# A helical minibinder on the β-sheet of UPF0235 protein A2Z13_02755

The surface covered by the binder was a set of β-strands and adjoining loops on the bacterial UPF0235 protein A2Z13_02755. It combined small hydrophobic side chains with a histidine, a few acidic groups and several arginines. The binder, 85 residues long, lay across it with helices 1 and 3.

Target sequence: MTGTSAAFSVRVLPRSAREEVAGIAGDAVRIRLKAPAVENRANEALVRFLSRALGVPCGQVELLAGQRTRHKVVRIHGMSREEIFRRLGLEQPPDQAASLR

Starting binder sequence: SSSEEERREFVSIMDENGHLLDDAYDVLKGEPPESGMSREELARELRSLIRMFRRAVERASGEFRGIYKFYLAVAEEALRKLENQ

The two are predicted to dock like this:
Amino acid sequence: MTGTSAAFSVRVLPRSAREEVAGIAGDAVRIRLKAPAVENRANEALVRFLSRALGVPCGQVELLAGQRTRHKVVRIHGMSREEIFRRLGLEQPPDQAASLR
Amino acid sequence: SSSEEERREFVSIMDENGHLLDDAYDVLKGEPPESGMSREELARELRSLIRMFRRAVERASGEFRGIYKFYLAVAEEALRKLENQ
Repeated sequence: MTGTSAAFSVRVLPRSAREEVAGIAGDAVRIRLKAPAVENRANEALVRFLSRALGVPCGQVELLAGQRTRHKVVRIHGMSREEIFRRLGLEQPPDQAASLR
Repeated sequence: SSSEEERREFVSIMDENGHLLDDAYDVLKGEPPESGMSREELARELRSLIRMFRRAVERASGEFRGIYKFYLAVAEEALRKLENQ
């Protein structure tokens, strides 16, 4: 049975000491990556990180937007948004600007 | 179809404006924009971006609407900080 897909925002923090989920701000999941700010390397590291963190093949992780920026949008195929956030250890916060700090 | 068209529109909007969103986040953290854009220039660009995102929110489906609303909020808060400094 084909599953759902879901897109969500990611804020990449490059050149970090370790790769980890660093919380959520509004709708954006903050993810630390060791990769430098080089466009392709950050993108490749993000896909690998999410594949491992979510337990899905890399082919199910799609970078929809943000190839050249720290703000990216990712779609996961075969998993609901609720399940994605659960596996990342996140509670979806209120949809308000005040959480952006 | 229309879902594919909406995806392409979303990608285009984010590609064209992603650097402004990065600058907006720098402002929210109390840091100078990495782009080097002046406060005045960034405020002007953010006002234009806010108008575009408001329209995008109105037109978007549920998958992308939440994401547009989030980035609208980022731009609005950054503009508020710029105008209050």

Every structure and binding outcome described here was predicted by computation, not measured. A script chose the edits, and each mutant was built from and compared with the current lead, initially the starting design. Target residues are labelled as such, and all others belong to the binder.

## Helix 1 and its neighbours

The first mutant combined His19Gly, Lys29Glu and Lys69Ile. His19 had grazed target Thr69, Lys29 had sat near the like charges of target Arg11 and Arg70, and Lys69 had lacked a stable partner. The mutant was a comparable predicted binder and was not kept. Glu29 formed salt bridges with target Arg11 and Arg30, and Ile69 met target Ala97. Lost packing at target Ala7 and Ser9 may have offset these gains.

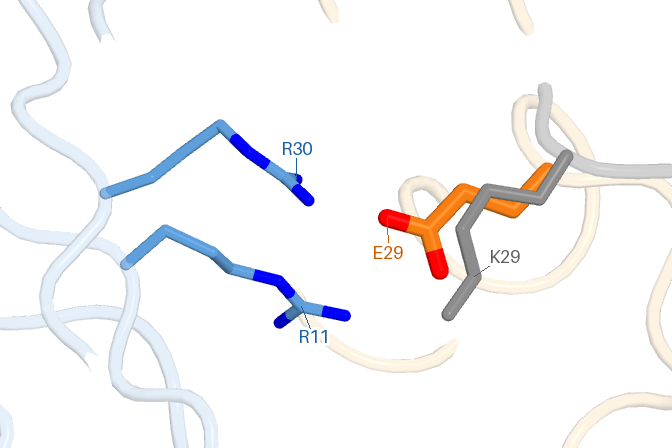
Lys29Glu beside target Arg11 and Arg30, with the old side chain gray, the new one orange and target residues blue. Dashes in these pictures mark polar contacts in a single prediction; only those that persist from model to model count as bonds in the text.

Met14Gln changed a helix 1 residue that rested against target Ala65. It gave a poorer predicted binder. Gln14 kept that contact and hydrogen-bonded to the backbone of target His71, but Asp22 lost some of its contacts with target Thr69, Arg70 and His71. The new bond perhaps failed to repay the cost of removing an amide from water.

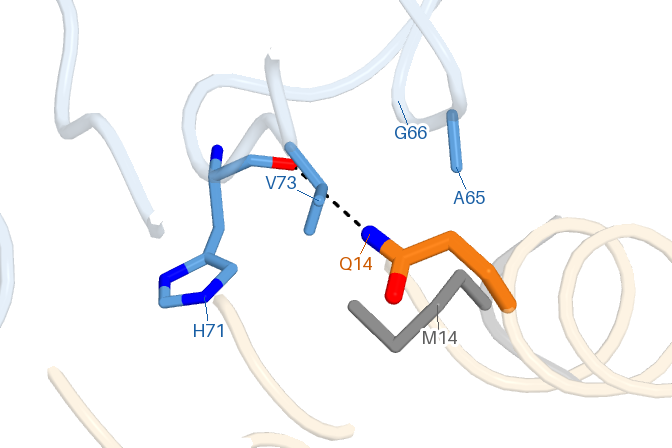
Met14Gln with target Ala65, His71 and Val73.

Gly18Leu, Tyr25Lys, Glu63Tyr and Phe70Leu came together. Gly18 had brushed target Thr69, and Tyr25 had lain against target Arg11 and His71. On helix 3, Glu63 had contacted target Ala7 and Arg75, while Phe70 had covered target Ala25 to Ala28 and Leu100. This was a far poorer predicted binder, with no reliable placement on the target. A lysine near target Arg11 was one plausible liability among several.

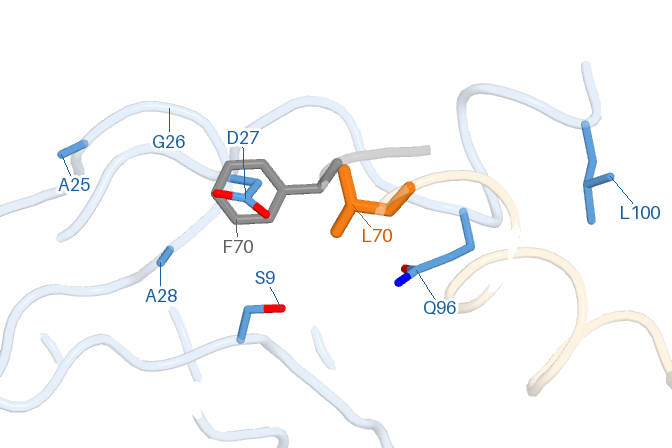
Phe70Leu with target Ala25, Gly26, Asp27, Ala28 and Leu100.

Gly18Leu, His19Met and Asp26Ala altered two residues at the fringe of target Thr69 and an aspartate paired with target Arg70. A much poorer predicted binder resulted. Leu18 and Met19 packed against target Ala65 and Thr69, respectively, but the salt bridge vanished and Asp22 lost its backbone-mediated bonds to target Arg70. The added nonpolar contact apparently could not replace these polar links.

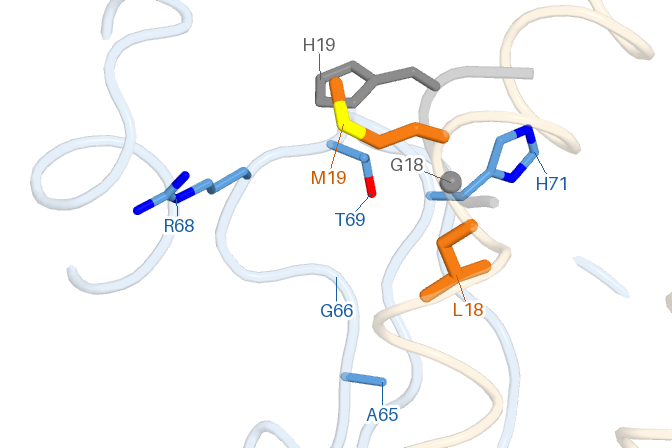
Gly18Leu and His19Met with target Ala65 and Thr69.

## The strand face and helix 3

The next mutant carried Leu21Phe, Asp22Glu, Tyr71His and Glu77Tyr. Leu21 and Glu77 had lightly touched target His71 and Leu100, respectively. Asp22 had engaged target Thr69, Arg70 and His71, while Tyr71 had hydrogen-bonded to target Ser9 and leaned on target His71. It proved a far poorer predicted binder. No dependable binding geometry emerged, so contacts could not explain the loss.

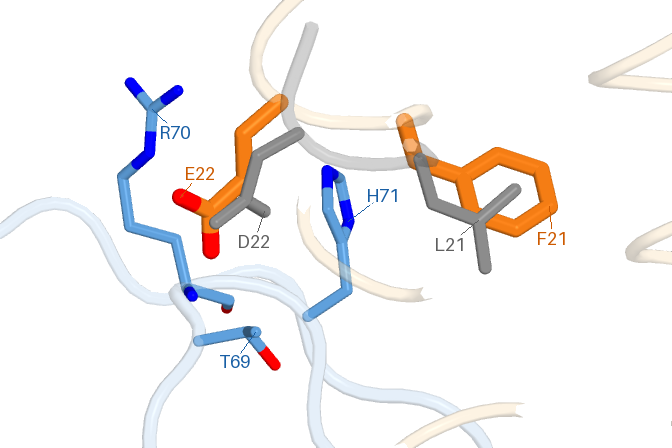
Asp22Glu and Leu21Phe, overlaid on the lead's pose, with target Thr69, Arg70 and His71.

His19Met, Arg65Lys, Ile67Leu and Tyr71Ile fell mostly on helix 3. His19 had been peripheral and Arg65 unpartnered, whereas Ile67 had packed against target Ala7, Phe8 and Val73, and Tyr71 against target Ser9 and His71. The combination was a much poorer predicted binder and could not be placed with confidence. Reshaping two side chains one turn apart may have spoiled the fit to the strands.

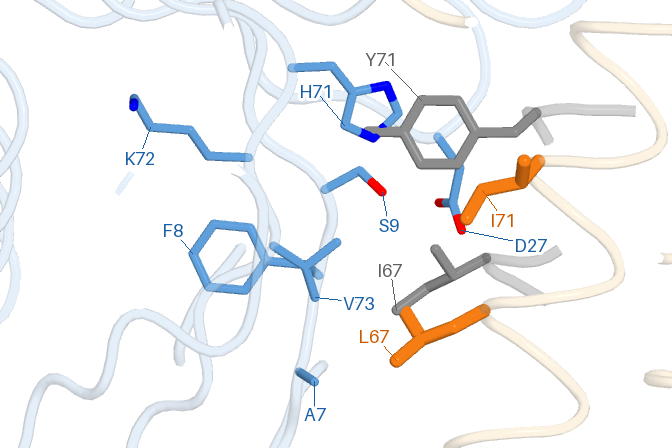
Ile67Leu and Tyr71Ile with target Ala7, Phe8, Ser9, His71 and Val73.

Ala60Ser added a hydroxyl to a loop residue with no lasting target contact. The mutant was about as good a predicted binder as the current lead, which stayed in place. Ser60 also found no partner, which probably explained the indifference, although Asp22 and Glu63 lost some contact.

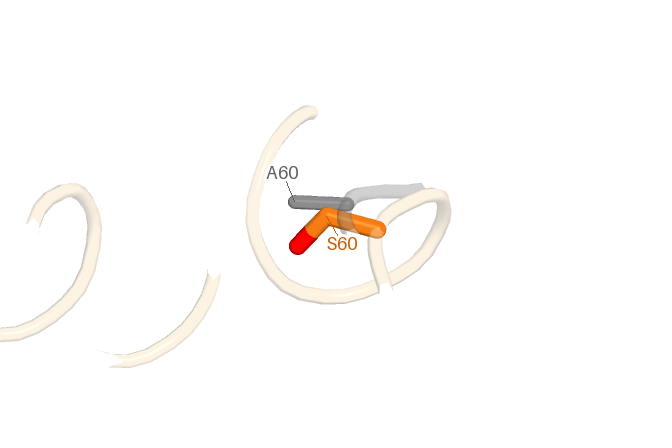
Ala60Ser, with no target residue near enough to be drawn.

## Around target Arg11, Asp27 and Arg75

Asp22Ser was tried with Lys29Glu and Lys69Ile. Asp22 had held target Thr69, Arg70 and His71, Lys29 had faced target Arg11 and Arg70, and Lys69 had been free. This mutant was a better predicted binder and became the current lead, carrying all three edits forward. Ser22 hydrogen-bonded to target Arg11, Glu29 paired with target Arg11 and Arg30, and Ile69 made no stable contact. Asp26 also reached target Arg11, while Tyr25 and Tyr71 gained hydrogen bonds to target Asp27 and His71, respectively. Both lysine edits had brought no gain alongside His19Gly, so the small serine may have let helix 1 settle around target Arg11, possibly in concert with Glu29.

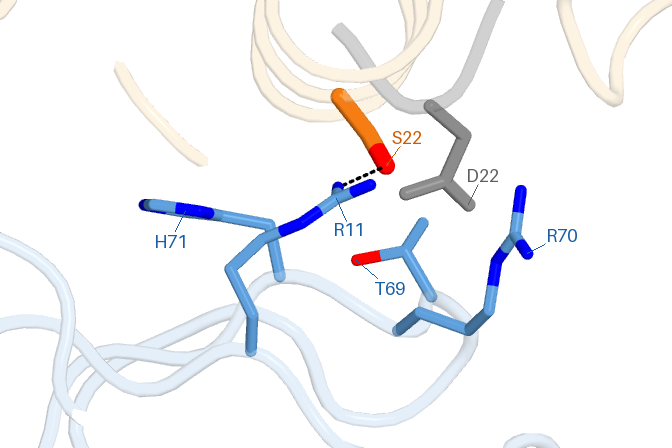
Asp22Ser with target Arg11, Thr69, Arg70 and His71.

Phe10Tyr, Glu31Lys, Glu34Asp and Glu63Asp followed. Phe10 had rested on target Val73, and Glu31, in a loop, had lacked a partner. Glu34, in the same loop, had paired with target Arg70, and Glu63 with target Arg75. The result was a far poorer predicted binder of uncertain orientation. Aspartate keeps glutamate's charge but has less reach, which may have strained the salt bridges, and a hydroxyl may have suited target Val73 poorly.

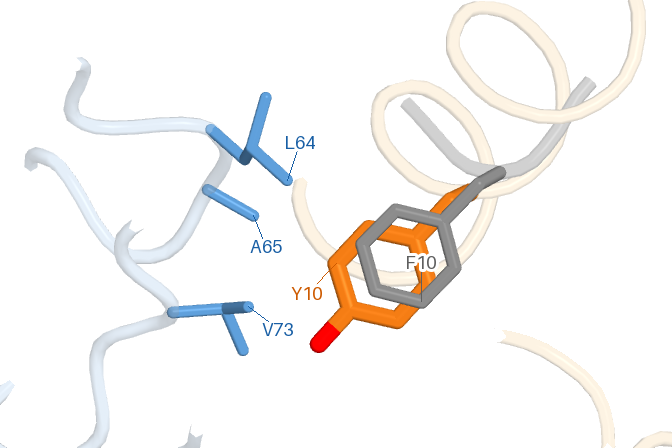
Phe10Tyr with target Leu64, Ala65 and Val73.

Phe70Asn replaced a helix 3 ring that by then lay against target Gly26, Asp27, Pro93 and Gln96. This single edit made a better predicted binder, which became the current lead. Asn70 packed against target Asp27 and Gln96 and hydrogen-bonded to the latter, while Tyr25 and Glu29 gained contact with target Ala28 and Ala25, respectively. A compact amide probably suited this polar edge better than a bulky ring.

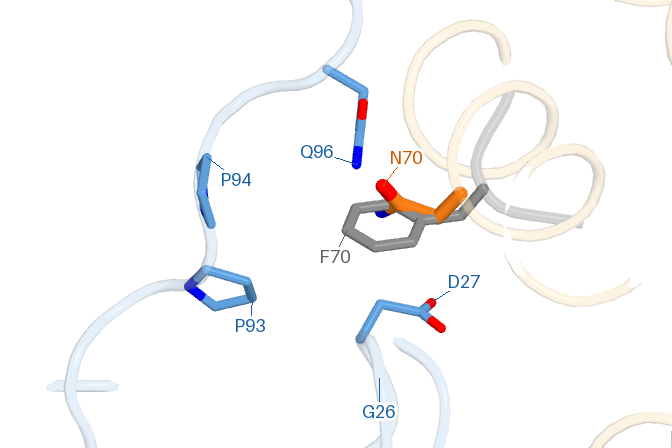
Phe70Asn with target Gly26, Asp27, Pro93 and Gln96.

Another mutant joined Arg7Glu, Phe53Tyr, Val57Ile and Asn70Gln. Arg7, early in helix 1, had paired with target Glu62 while lying near target Arg75. Phe53 and Val57 on helix 2 had been outside the interface, and Asn70 had touched target Asp27 and Gln96. A better predicted binder emerged, and all four edits entered the current lead. Glu7 now paired with target Arg75 and lay near target Glu62, Gln70 kept only the contact with target Asp27, and Glu63 gained packing and a hydrogen bond to the backbone of target Ala7. Firmer anchoring around target Arg75 may have helped, but no edit was isolated.

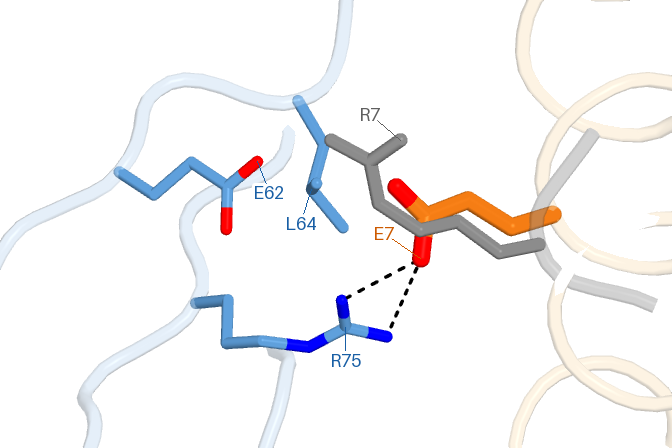
Arg7Glu with target Glu62, Leu64 and Arg75.

## Across target Ala7, Ser9 and His71

Leu28Val, Glu29Gly and Tyr71Ile spanned both contact helices. Leu28 had skimmed target Gly26, Glu29 had bridged target Arg11 and Arg30, and Tyr71 had hydrogen-bonded to target Ser9 and His71. The mutant was a far poorer predicted binder. It shifted on the target, with Val28 and Gly29 out of contact, Ile71 scarcely reaching the tyrosine's partners, and Ser22 trading a bond to target Arg11 for one to the backbone of target His71. Both helices had probably lost an anchor.

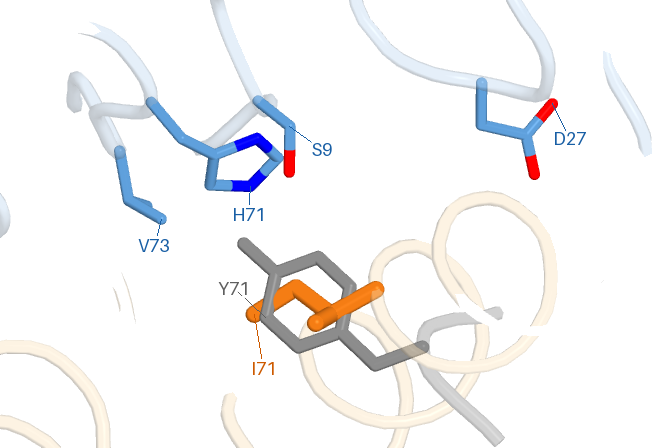
Tyr71Ile with target Ser9, Asp27, His71 and Val73.

Asp26Leu, Glu63Ala and Ala73Val came next. Asp26 had paired with target Arg11 and Arg70, Glu63 had engaged target Ala6, Ala7 and Arg75, and Ala73 had made no regular contact. These edits yielded a much poorer predicted binder. Leu26 and Val73 made only glancing contacts, Ala63 made none, and Ser22 let go of target Arg11. Removing carboxylates from beside the target's arginines was the likely cost.

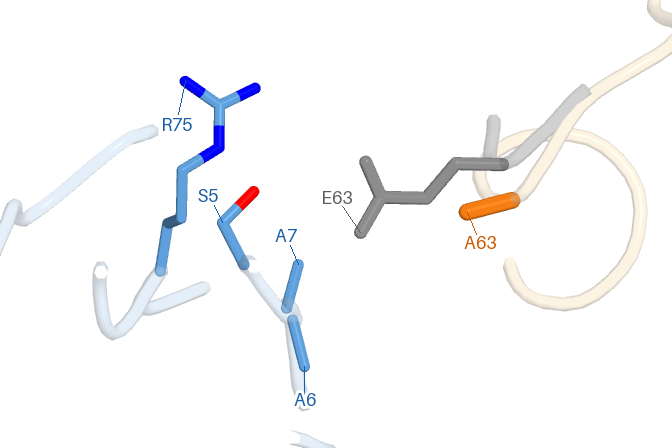
Glu63Ala with target Ala6, Ala7 and Arg75.

Leu21Lys, Ile67Val, Tyr71Ile and Glu77Lys formed one mutant. Leu21 had leaned on target His71, Ile67 had brushed target Ala7 and Ser9, Tyr71 had bonded to target Ser9 and His71, and Glu77 had been unengaged. Against the current lead, it was a far poorer predicted binder. Lys21 kept its packing and Val67 met target Ala7 and Val73, but Ile71 made little contact, and the bonds from Ser22 to target Arg11 and Glu63 to target Ala7 disappeared. The thinner hydrogen-bond network may have outweighed the new packing.

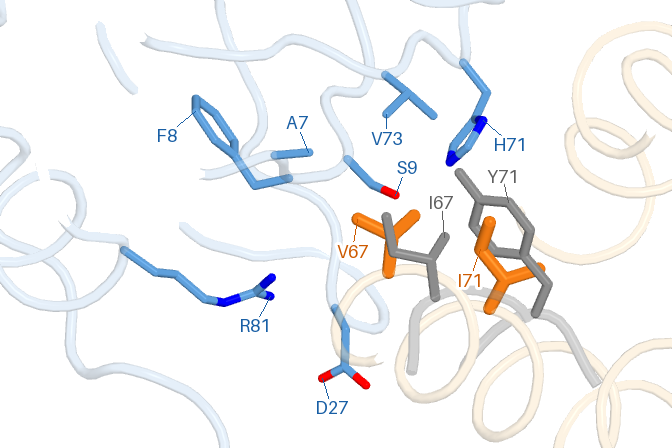
Tyr71Ile and Ile67Val with target Ala7, Ser9, His71 and Val73.

Met14Gln, Leu28Ala and Tyr71Phe changed, in turn, the partner of target Ala65, a light contact with target Gly26, and the ring bonded to target Ser9 and His71. The mutant was a poorer predicted binder. Gln14 stayed against target Ala65 and Ala28 lost contact, while Phe71 retained packing against target His71 without either hydrogen bond. The ring may have limited the loss, but Met14Gln had been unfavorable by itself, leaving the hydroxyl's contribution unresolved.

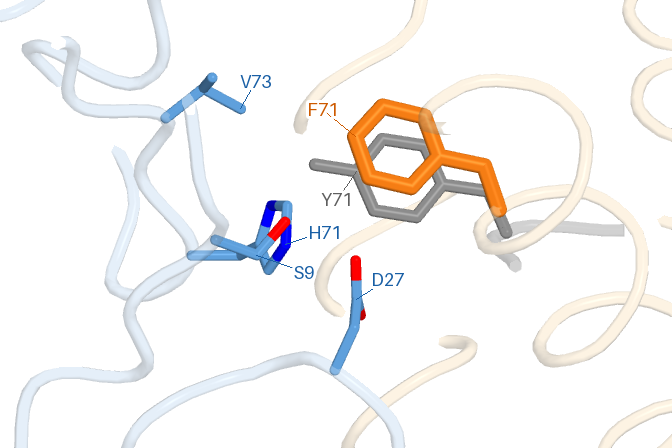
Tyr71Phe with target Ser9 and His71.

Phe10Ile, Glu29Lys, Glu34Leu and Tyr71Arg were then combined. Phe10 had covered target Val73, Glu29 had paired with target Arg11 and Arg30, Glu34 with target Arg70, and Tyr71 had spanned target Ser9 and His71. This produced a much poorer predicted binder. Arg71 still bonded to target Ser9, but Ile10 lost contact, Leu34 only grazed target Arg70, and Lys29 approached target Arg11. Extra positive charge probably clashed with this arginine-rich surface.

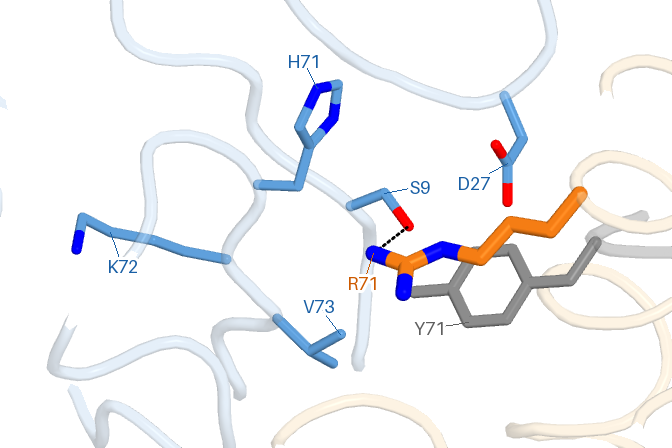
Tyr71Arg with target Ser9, Asp27 and His71.

## The second half of helix 1

Ser22Tyr enlarged a residue that had hydrogen-bonded to target Arg11 through both backbone and side chain. On its own, it gave a far poorer predicted binder, for which no trustworthy placement was found. Tyrosine also carries a hydroxyl, so its bulk was the likelier problem, in keeping with the idea that helix 1 needed to approach closely here.

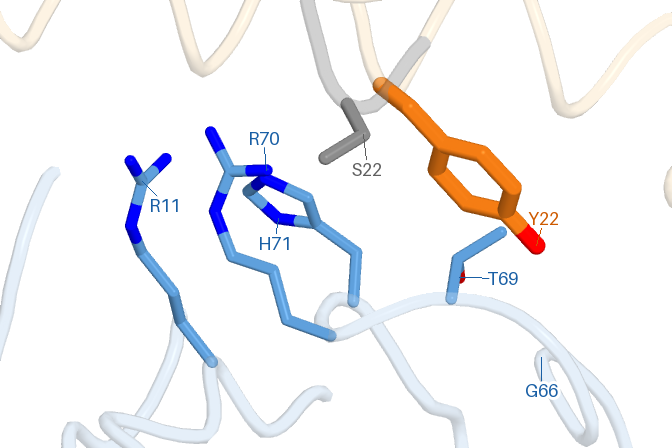
Ser22Tyr with target Arg11, Thr69, Arg70 and His71.

Met14Leu, Tyr25Ala and Glu63Asn affected separate patches. Met14 had touched target Ala65, Tyr25 had nestled among target Arg11, Ala28 and His71 while bonding to target Asp27, and Glu63 had held target Ala6, Ala7 and Arg75. The mutant was a much poorer predicted binder, and its position was unresolved. Loss of the ring or of the charge could have been responsible, and the leucine's effect could not be separated.

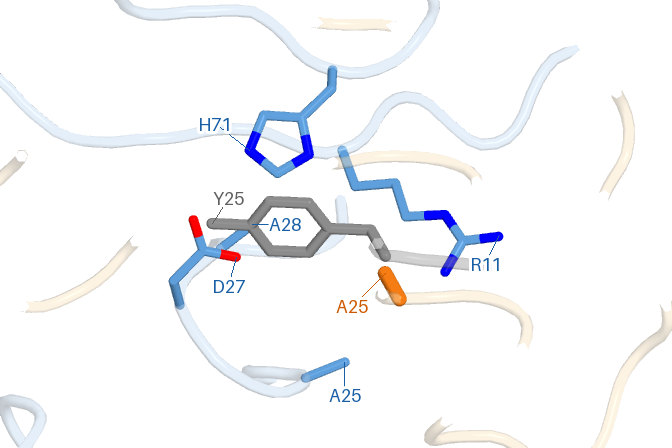
Tyr25Ala with target Arg11, Asp27, Ala28 and His71.

Glu29Leu and Glu34Thr were made together with Val74Lys and Glu77Arg on helix 3. Glu29 had paired with target Arg11 and Arg30, and Glu34 with target Arg70. Val74 had just reached target Asp27, and Glu77 had been free. The outcome was a far poorer predicted binder with no credible docked arrangement. Every edit made the binder more positive, which plausibly weakened its modelled attraction to the target's arginines.

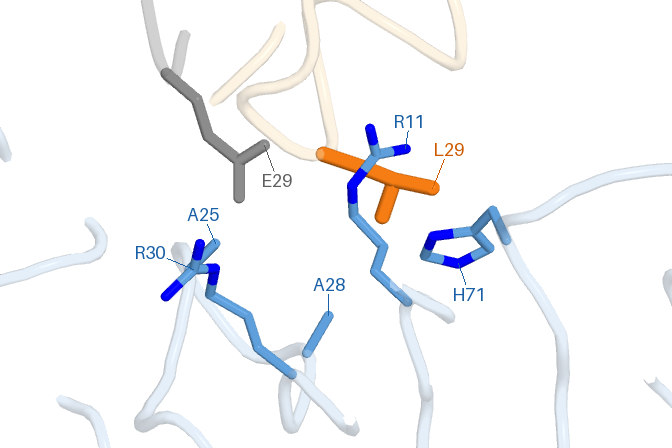
Glu29Leu, overlaid on the lead's pose, with target Arg11, Ala25 and Arg30.

## The interface as a whole

The best design carried Arg7Glu, Asp22Ser, Lys29Glu, Phe53Tyr, Val57Ile, Lys69Ile and Phe70Gln, the last by way of asparagine. It was a far better predicted binder than the starting design, and its interface was modelled with confidence.

Final binder sequence: SSSEEEEREFVSIMDENGHLLSDAYDVLEGEPPESGMSREELARELRSLIRMYRRAIERASGEFRGIYIQYLAVAEEALRKLENQ

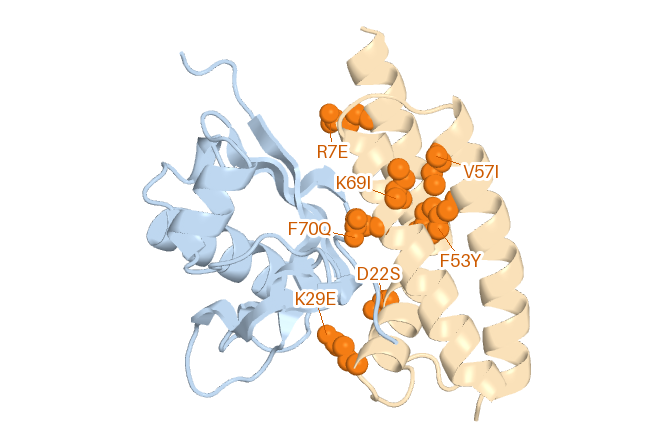
The final complex, with the target pale blue, the binder pale orange and side chains that differ from the start as orange spheres.

The predictions favored acidic side chains facing the target's arginines: Asp26 for target Arg11 and Arg70, Glu29 for target Arg11 and Arg30, Glu34 for target Arg70, and Glu7 and Glu63 for target Arg75. They also favored a small hydrogen-bonding residue at binder position 22 and an amide over phenylalanine at binder position 70, both supported by single edits. Two tyrosines combined packing with hydrogen bonds, Tyr25 to target Asp27 and Tyr71 to target Ser9 and His71, although neither was edited alone. Phe10, Met14, Leu21 and Phe64 supplied nonpolar cover for target Val73, Ala65, His71 and Leu64, respectively.

On the binder, the predictions disfavored a bulky ring at position 22, glutamine at position 14, and combinations that replaced either interface tyrosine or that shortened, neutralized or reversed the acids listed here. New hydrophobic contacts did not restore predicted binding when those polar links were lost.